The starting design is a 94-residue minibinder that lays its second strand alongside a strand of its target, a DUF2442 domain-containing protein from Variovorax.

Target: MQKLEPNAHIRGPVEFRAGDGPLVSIPQGPVQIVLAADSAVIHWHDGNAALNAAIPLADYLEHVEEGRIDGPSDAPPGA

Starting design: SYITVTEISKKEYDKLVAEAKKGEYENIDLAEFVPIIIDAAVKMAEDLGIDVDPKDWGMLGQPIDDEKDEYANLVWMRDKNGKDVTIYVRLRNN

Predicted complex (target, then binder):
Amino acid sequence: MQKLEPNAHIRGPVEFRAGDGPLVSIPQGPVQIVLAADSAVIHWHDGNAALNAAIPLADYLEHVEEGRIDGPSDAPPGA
Amino acid sequence: SYITVTEISKKEYDKLVAEAKKGEYENIDLAEFVPIIIDAAVKMAEDLGIDVDPKDWGMLGQPIDDEKDEYANLVWMRDKNGKDVTIYVRLRNN
Repeated sequence: MQKLEPNAHIRGPVEFRAGDGPLVSIPQGPVQIVLAADSAVIHWHDGNAALNAAIPLADYLEHVEEGRIDGPSDAPPGA
Repeated sequence: SYITVTEISKKEYDKLVAEAKKGEYENIDLAEFVPIIIDAAVKMAEDLGIDVDPKDWGMLGQPIDDEKDEYANLVWMRDKNGKDVTIYVRLRNN
């Protein structure tokens, strides 16, 4: 099991819909982001709880363009 | 090794998440699992007669059992008319 080290920072509101409930916000602060061909996977903690979210890569890149995420902007080569 | 993705109810998902909050878990790199989880969720939605938009989605998850390498995830999607679809899954890395 590989531990993740922070490599990015959430600097503004990053929200996504989780079903029919309220929007889910990723807390501002340090996070670990791993990019794939079609997605960005964001990992963080809320207290002791480990959480992750995956969003479409295009949505992630918009957050980076708008300054809400300070993090990687190049997708890695395919696995 | 291989991963298993099993559909669960929202009620079961909520129970697993509530129990997991009592523990201390570390994040692991789940990026390689995301396409597998999404593909499974799309098939589960299709079994319900729902034709989802593969470009409009999101996923939220957390570990639920360190020893069994298990995770609980929800996958939010939209059908092609813009209606919300949420699929809840349990994932085990075997």

Binder M59 and G61 pair through the backbone with target A54 and N52, while binder W57 covers target S39, A54, I55 and P56. On one flank, the binder's loop around N27 meets target H43; on the other, its third and fourth strands face the target's R17–G19 loop. All structures and outcomes here are computational predictions, untested by experiment. Each trial modifies the best design so far, the parent.

Trial 1 is D69->N + Y71->N, in the binder's third strand, where neither residue has a steady target contact. The variant is predicted to be an improved binder and becomes the parent. N69 grazes target M1 and N71 target N52, while binder N27 gains a hydrogen bond to that N52. The benefit may be indirect, and belongs to the pair.

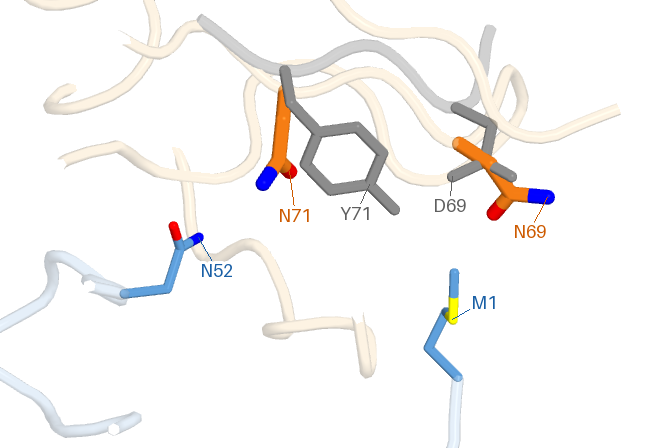
Y71->N + D69->N with target M1 and N52; old side chains are gray, new ones orange and target residues blue. Only one of the repeated predictions is pictured each time, with dashes for its possible hydrogen bonds; the text follows the consensus of the predictions, so the two can differ.

Trial 2 is E26->V + L30->Y, in the binder's loop. E26 rests on target K3, and L30 brushes target H43 and N52. Modeling suggests that affinity holds about level, so the parent stays. V26 makes a backbone hydrogen bond with target Q2 and Y30 lies on target V41 and N52, but binder N27 loses several contacts, perhaps cancelling the gains.

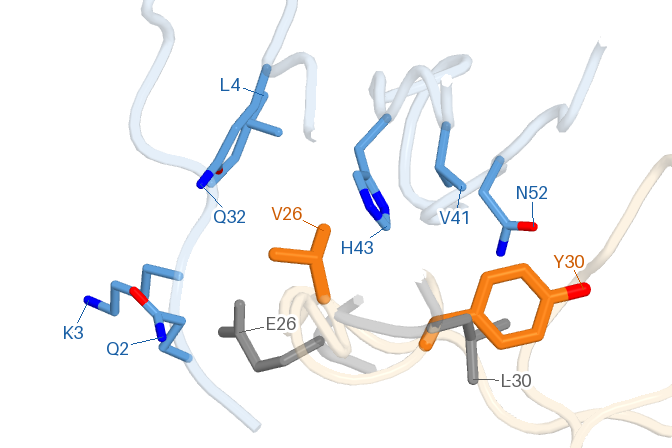
E26->V + L30->Y among target residues including Q2, K3, V41, H43 and N52.

Trial 3 is I28->M + M59->I + Q62->L. I28 touches target M1 and hydrogen-bonds through backbone to target H43; in the pairing strand, M59 sits on target A54 and Q62 on target L51. The predicted verdict is a gain, and all three carry forward. I59 and L62 keep those partners, M28 only skims target N52, and binder L30 settles onto target V41 and N52. Isoleucine favors strands and leucine suits a nonpolar neighbor, plausible advantages that this trial cannot separate.

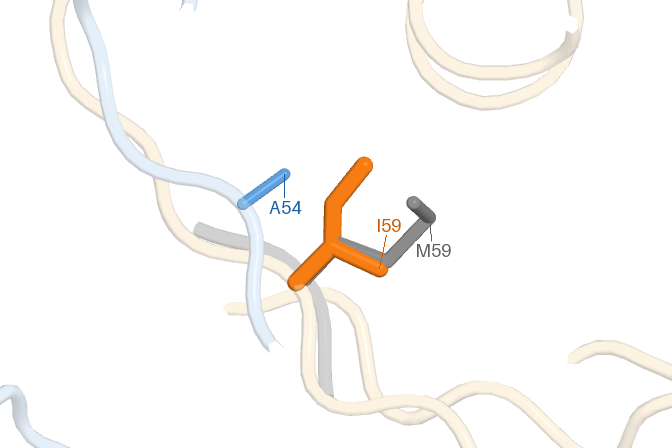
M59->I beside target A54.

Trial 4 is E24->N + T86->Y. Loop residue E24 leans on target N48, and T86, in the fourth strand, lightly touches target A18, G19 and D20. Together they reduce predicted binding. N24 gives up target N48, the tyrosine finds only glancing contacts, and binder L60 leaves target W44. The extra bulk apparently buys little.

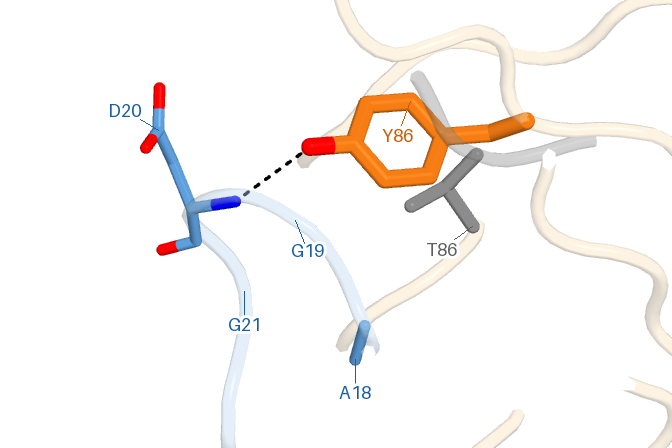
T86->Y beside target A18, G19, D20 and G21.

Trial 5 is E26->S + I50->E. In this parent E26 lies against target Q2, while I50 has no steady target contact. The variant models as a severely compromised binder. Neither new residue engages the target, and binder N27 and L62 lose target Q2 and L51. Serine may lack the reach, or the new charge at 50 may unsettle the binder's fold.

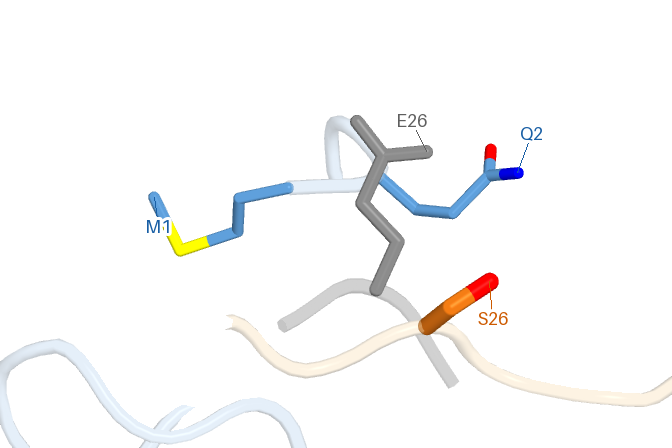
E26->S with target M1 and Q2.

Trial 6 is E24->N + V34->Q. E24 contacts target N48, and V34, in the second helix, grazes target S39, V41 and A54. Modeling suggests a large loss of affinity. N24 now meets target M1 and Q34 target S39, while binder W76 loses its hold on target R17 and A18. A polar amide may fit poorly beside that mostly nonpolar patch.

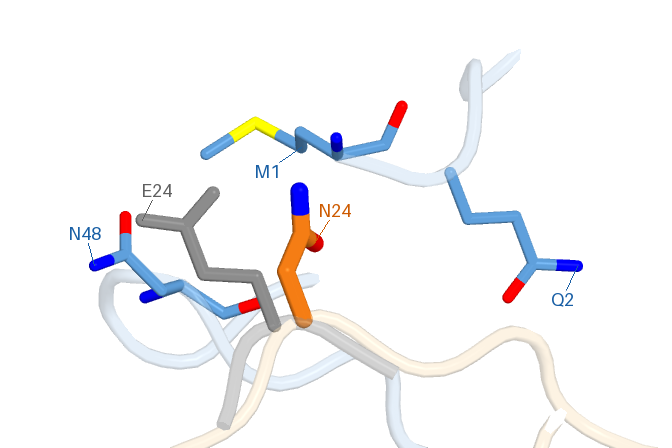
E24->N with target M1, Q2 and N48.

Trial 7 is E26->D + L30->I. E26 touches target Q2, and L30 spans target V41, N52, A53 and A54. The computed verdict is a loss. D26 keeps its partner, but I30 no longer reaches either target alanine, suggesting that shape matters even between isomers.

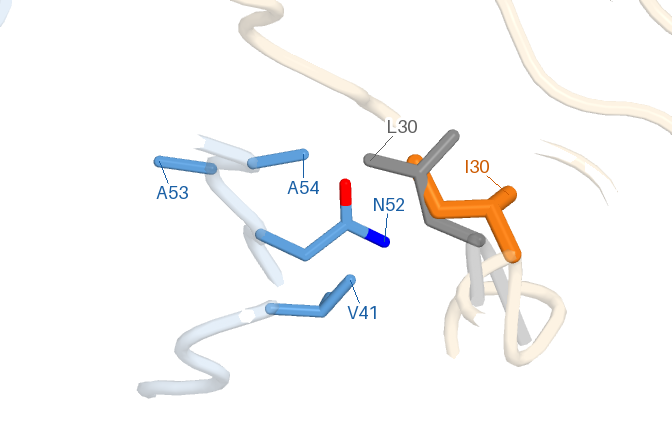
L30->I with target V41, N52, A53 and A54.

Trial 8 is L60->V + P63->D + D84->E. L60 rests on target W44, P63 brushes target A50, and D84 sits on target G19. These replacements sharply reduce predicted binding. That is despite a new backbone bond from D63 to target A50 and a salt bridge from E84 to target R17. V60 touches target F16 instead of W44, so the shorter side chain may underfill this hydrophobic site.

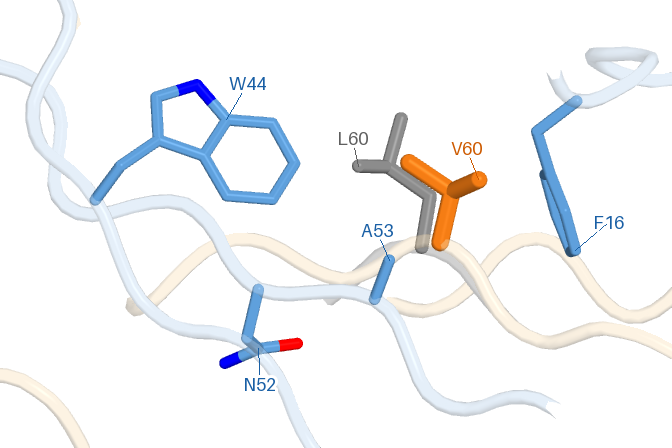
L60->V with target F16, W44, N52 and A53.

Trial 9 is E24->G + E26->A, removing the glutamates that touch target N48 and Q2. The result is predicted to be a much poorer binder. Neither small residue holds a contact, and binder N27 loses its bond to target Q2. Lost reach and a more flexible loop are both plausible causes.

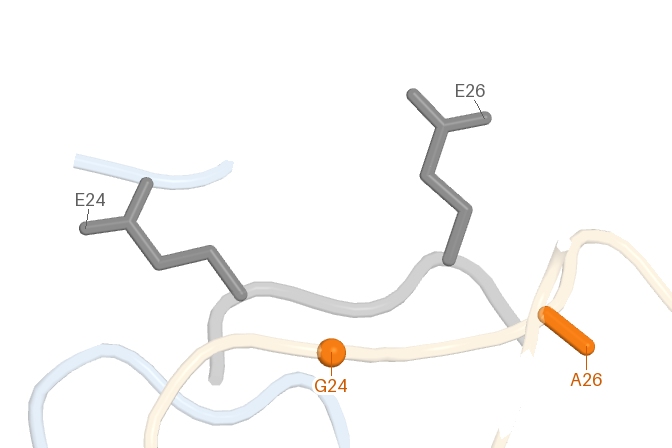
E24->G + E26->A, with the old binder laid onto the new pose and no target residue close enough to draw.

Trial 10 is P63->M + V85->Y. P63 just reaches target A50, and V85 has no steady partner on the target. Modeled affinity falls steeply. Neither new side chain engages, and binder W76 loses its hydrogen bond to the backbone of target R17. The contacts explain little of so large a drop.

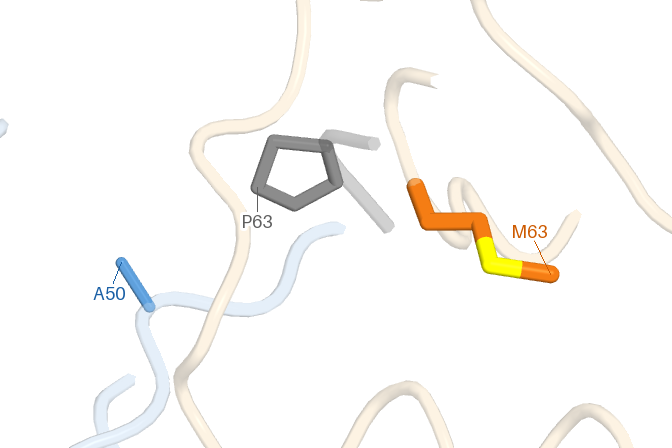
P63->M beside target A50.

Trial 11 is L60->K + T86->V, replacing the leucine on target W44 and the threonine near target A18 to D20. The prediction is a heavy loss. K60 touches target V24 instead, and V86 loses touch altogether. Like valine before it, lysine at 60 misses target W44, and its charge is probably unwelcome on this nonpolar surface.

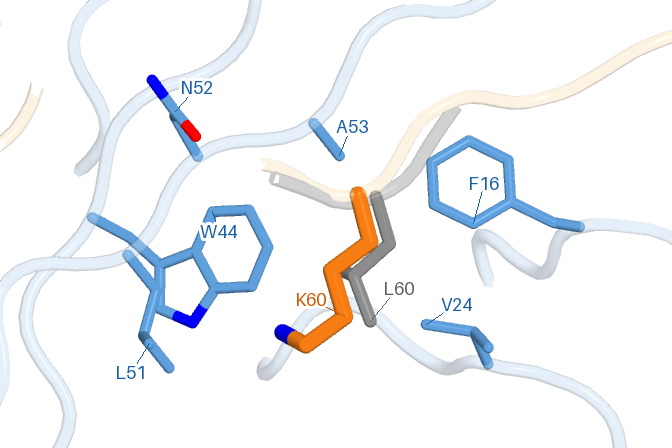
L60->K among target residues including F16, V24, W44 and L51.

Trial 12 is Y25->F + P63->K; both old residues lightly touch target A50. The pair weakens predicted binding. F25 stays peripheral and K63 gains a backbone bond with target A50, but binder L30 slips off target A54. As with aspartate at 63, the added bond comes with no net benefit, perhaps because proline's rigidity is worth more.

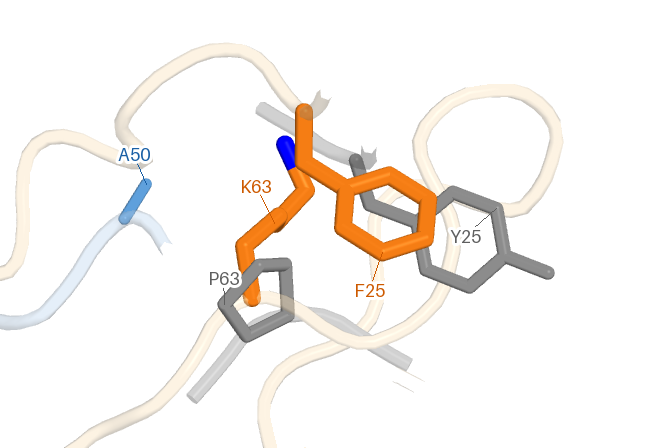
Y25->F + P63->K beside target A50.

Trial 13 is K55->G + N71->G, at residues that graze target P56 and N52, respectively. The variant is predicted to bind far less well. G55 still skims target P56, G71 makes no steady contact, and binder L30 and L62 lose target A54 and L51. The glycines may loosen the scaffold that presents these side chains.

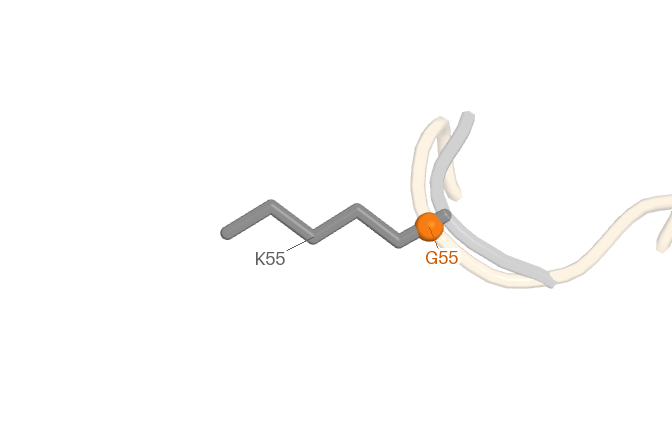
K55->G, with no target residue close enough to draw.

Trial 14 is P63->Y + D84->Y, where the old residues border target A50 and G19. Modeling suggests much weaker affinity. Y84 keeps target G19 and Y63 touches nothing steadily. These small changes do not account for the result, though every variant lacking P63 has now fared worse.

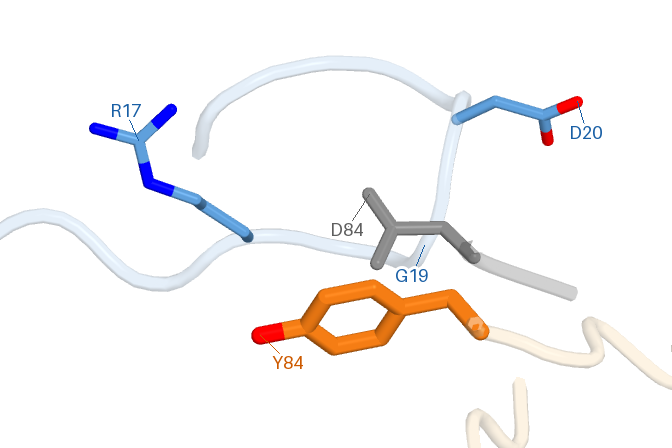
D84->Y with target R17, G19 and D20.

Trial 15 is L30->P + I59->M. L30 covers target V41 and N52 to A54, and I59 pairs with target A54. The computed verdict is a large loss. The pose shifts and P30 loses steady contact, whereas M59 preserves the pairing. Since earlier parents carried M59, the likelier cause is proline, which lacks a backbone NH and constrains the loop.

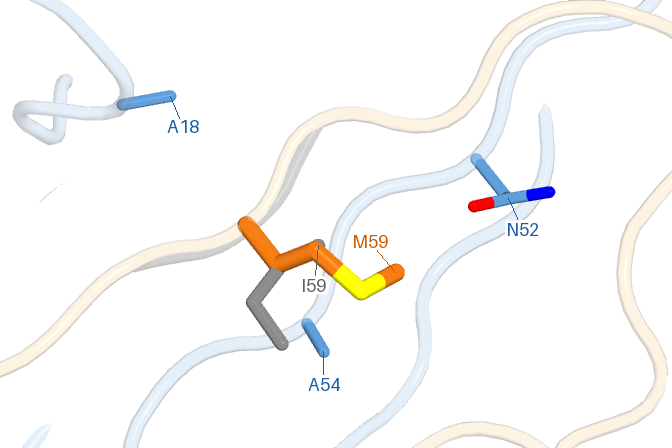
I59->M with target A18, N52 and A54.

Trial 16 is L74->H + D84->E. L74, in the third strand, brushes target A18, and D84 lies on target G19. This combination boosts predicted binding and becomes the parent. H74 sits against target A18 and hydrogen-bonds to its backbone, E84 only grazes target R17, and binder N27 regains target H43 and L51. Histidine plausibly helps by offering a polar partner to exposed loop backbone, though it is never tested alone.

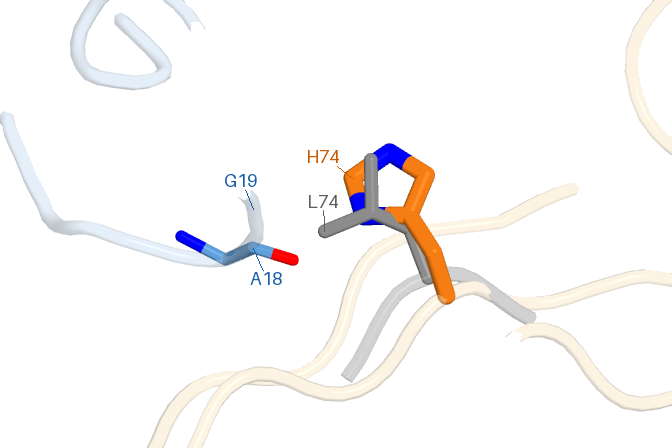
L74->H beside target A18 and G19.

That design is the best overall, with a confidently modeled interface and far better predicted binding than the start. It carries I28->M + M59->I + Q62->L + D69->N + Y71->N + L74->H + D84->E.

Final design: SYITVTEISKKEYDKLVAEAKKGEYENMDLAEFVPIIIDAAVKMAEDLGIDVDPKDWGILGLPIDDEKNENANHVWMRDKNGKEVTIYVRLRNN

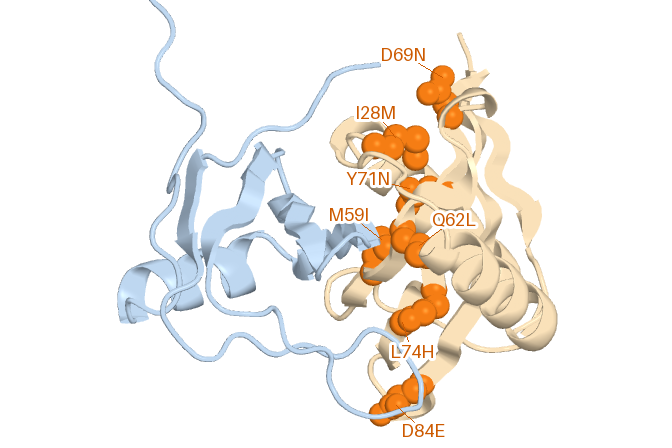
The final complex, target pale blue and binder pale orange, with side chains that differ from the start as orange spheres.

For this target, the predictions favor a binder strand paired through I59 and G61 with target A54 and N52, and lined with nonpolar side chains: W57 over target I55 and P56, L60 on target W44, and L62 on target L51. Binder L30 adds a hydrophobic contact with target V41, where tyrosine is tolerated in one pairing. Around this core they favor neutral hydrogen-bonding groups: binder N27, N71 and N73 for target N52, and binder H74 and T86 for the target's A18–D20 loop, with binder W76 lying against that loop.

Because the replacements all come in combinations, the cautions are inferences too. The predictions favor keeping binder E24 and P63, and argue against serine, alanine or aspartate at 26, proline or isoleucine at 30, a shorter or charged residue at 60, and new glycines. An added salt bridge or backbone bond is no assurance of a better design when nonpolar contacts are lost alongside it.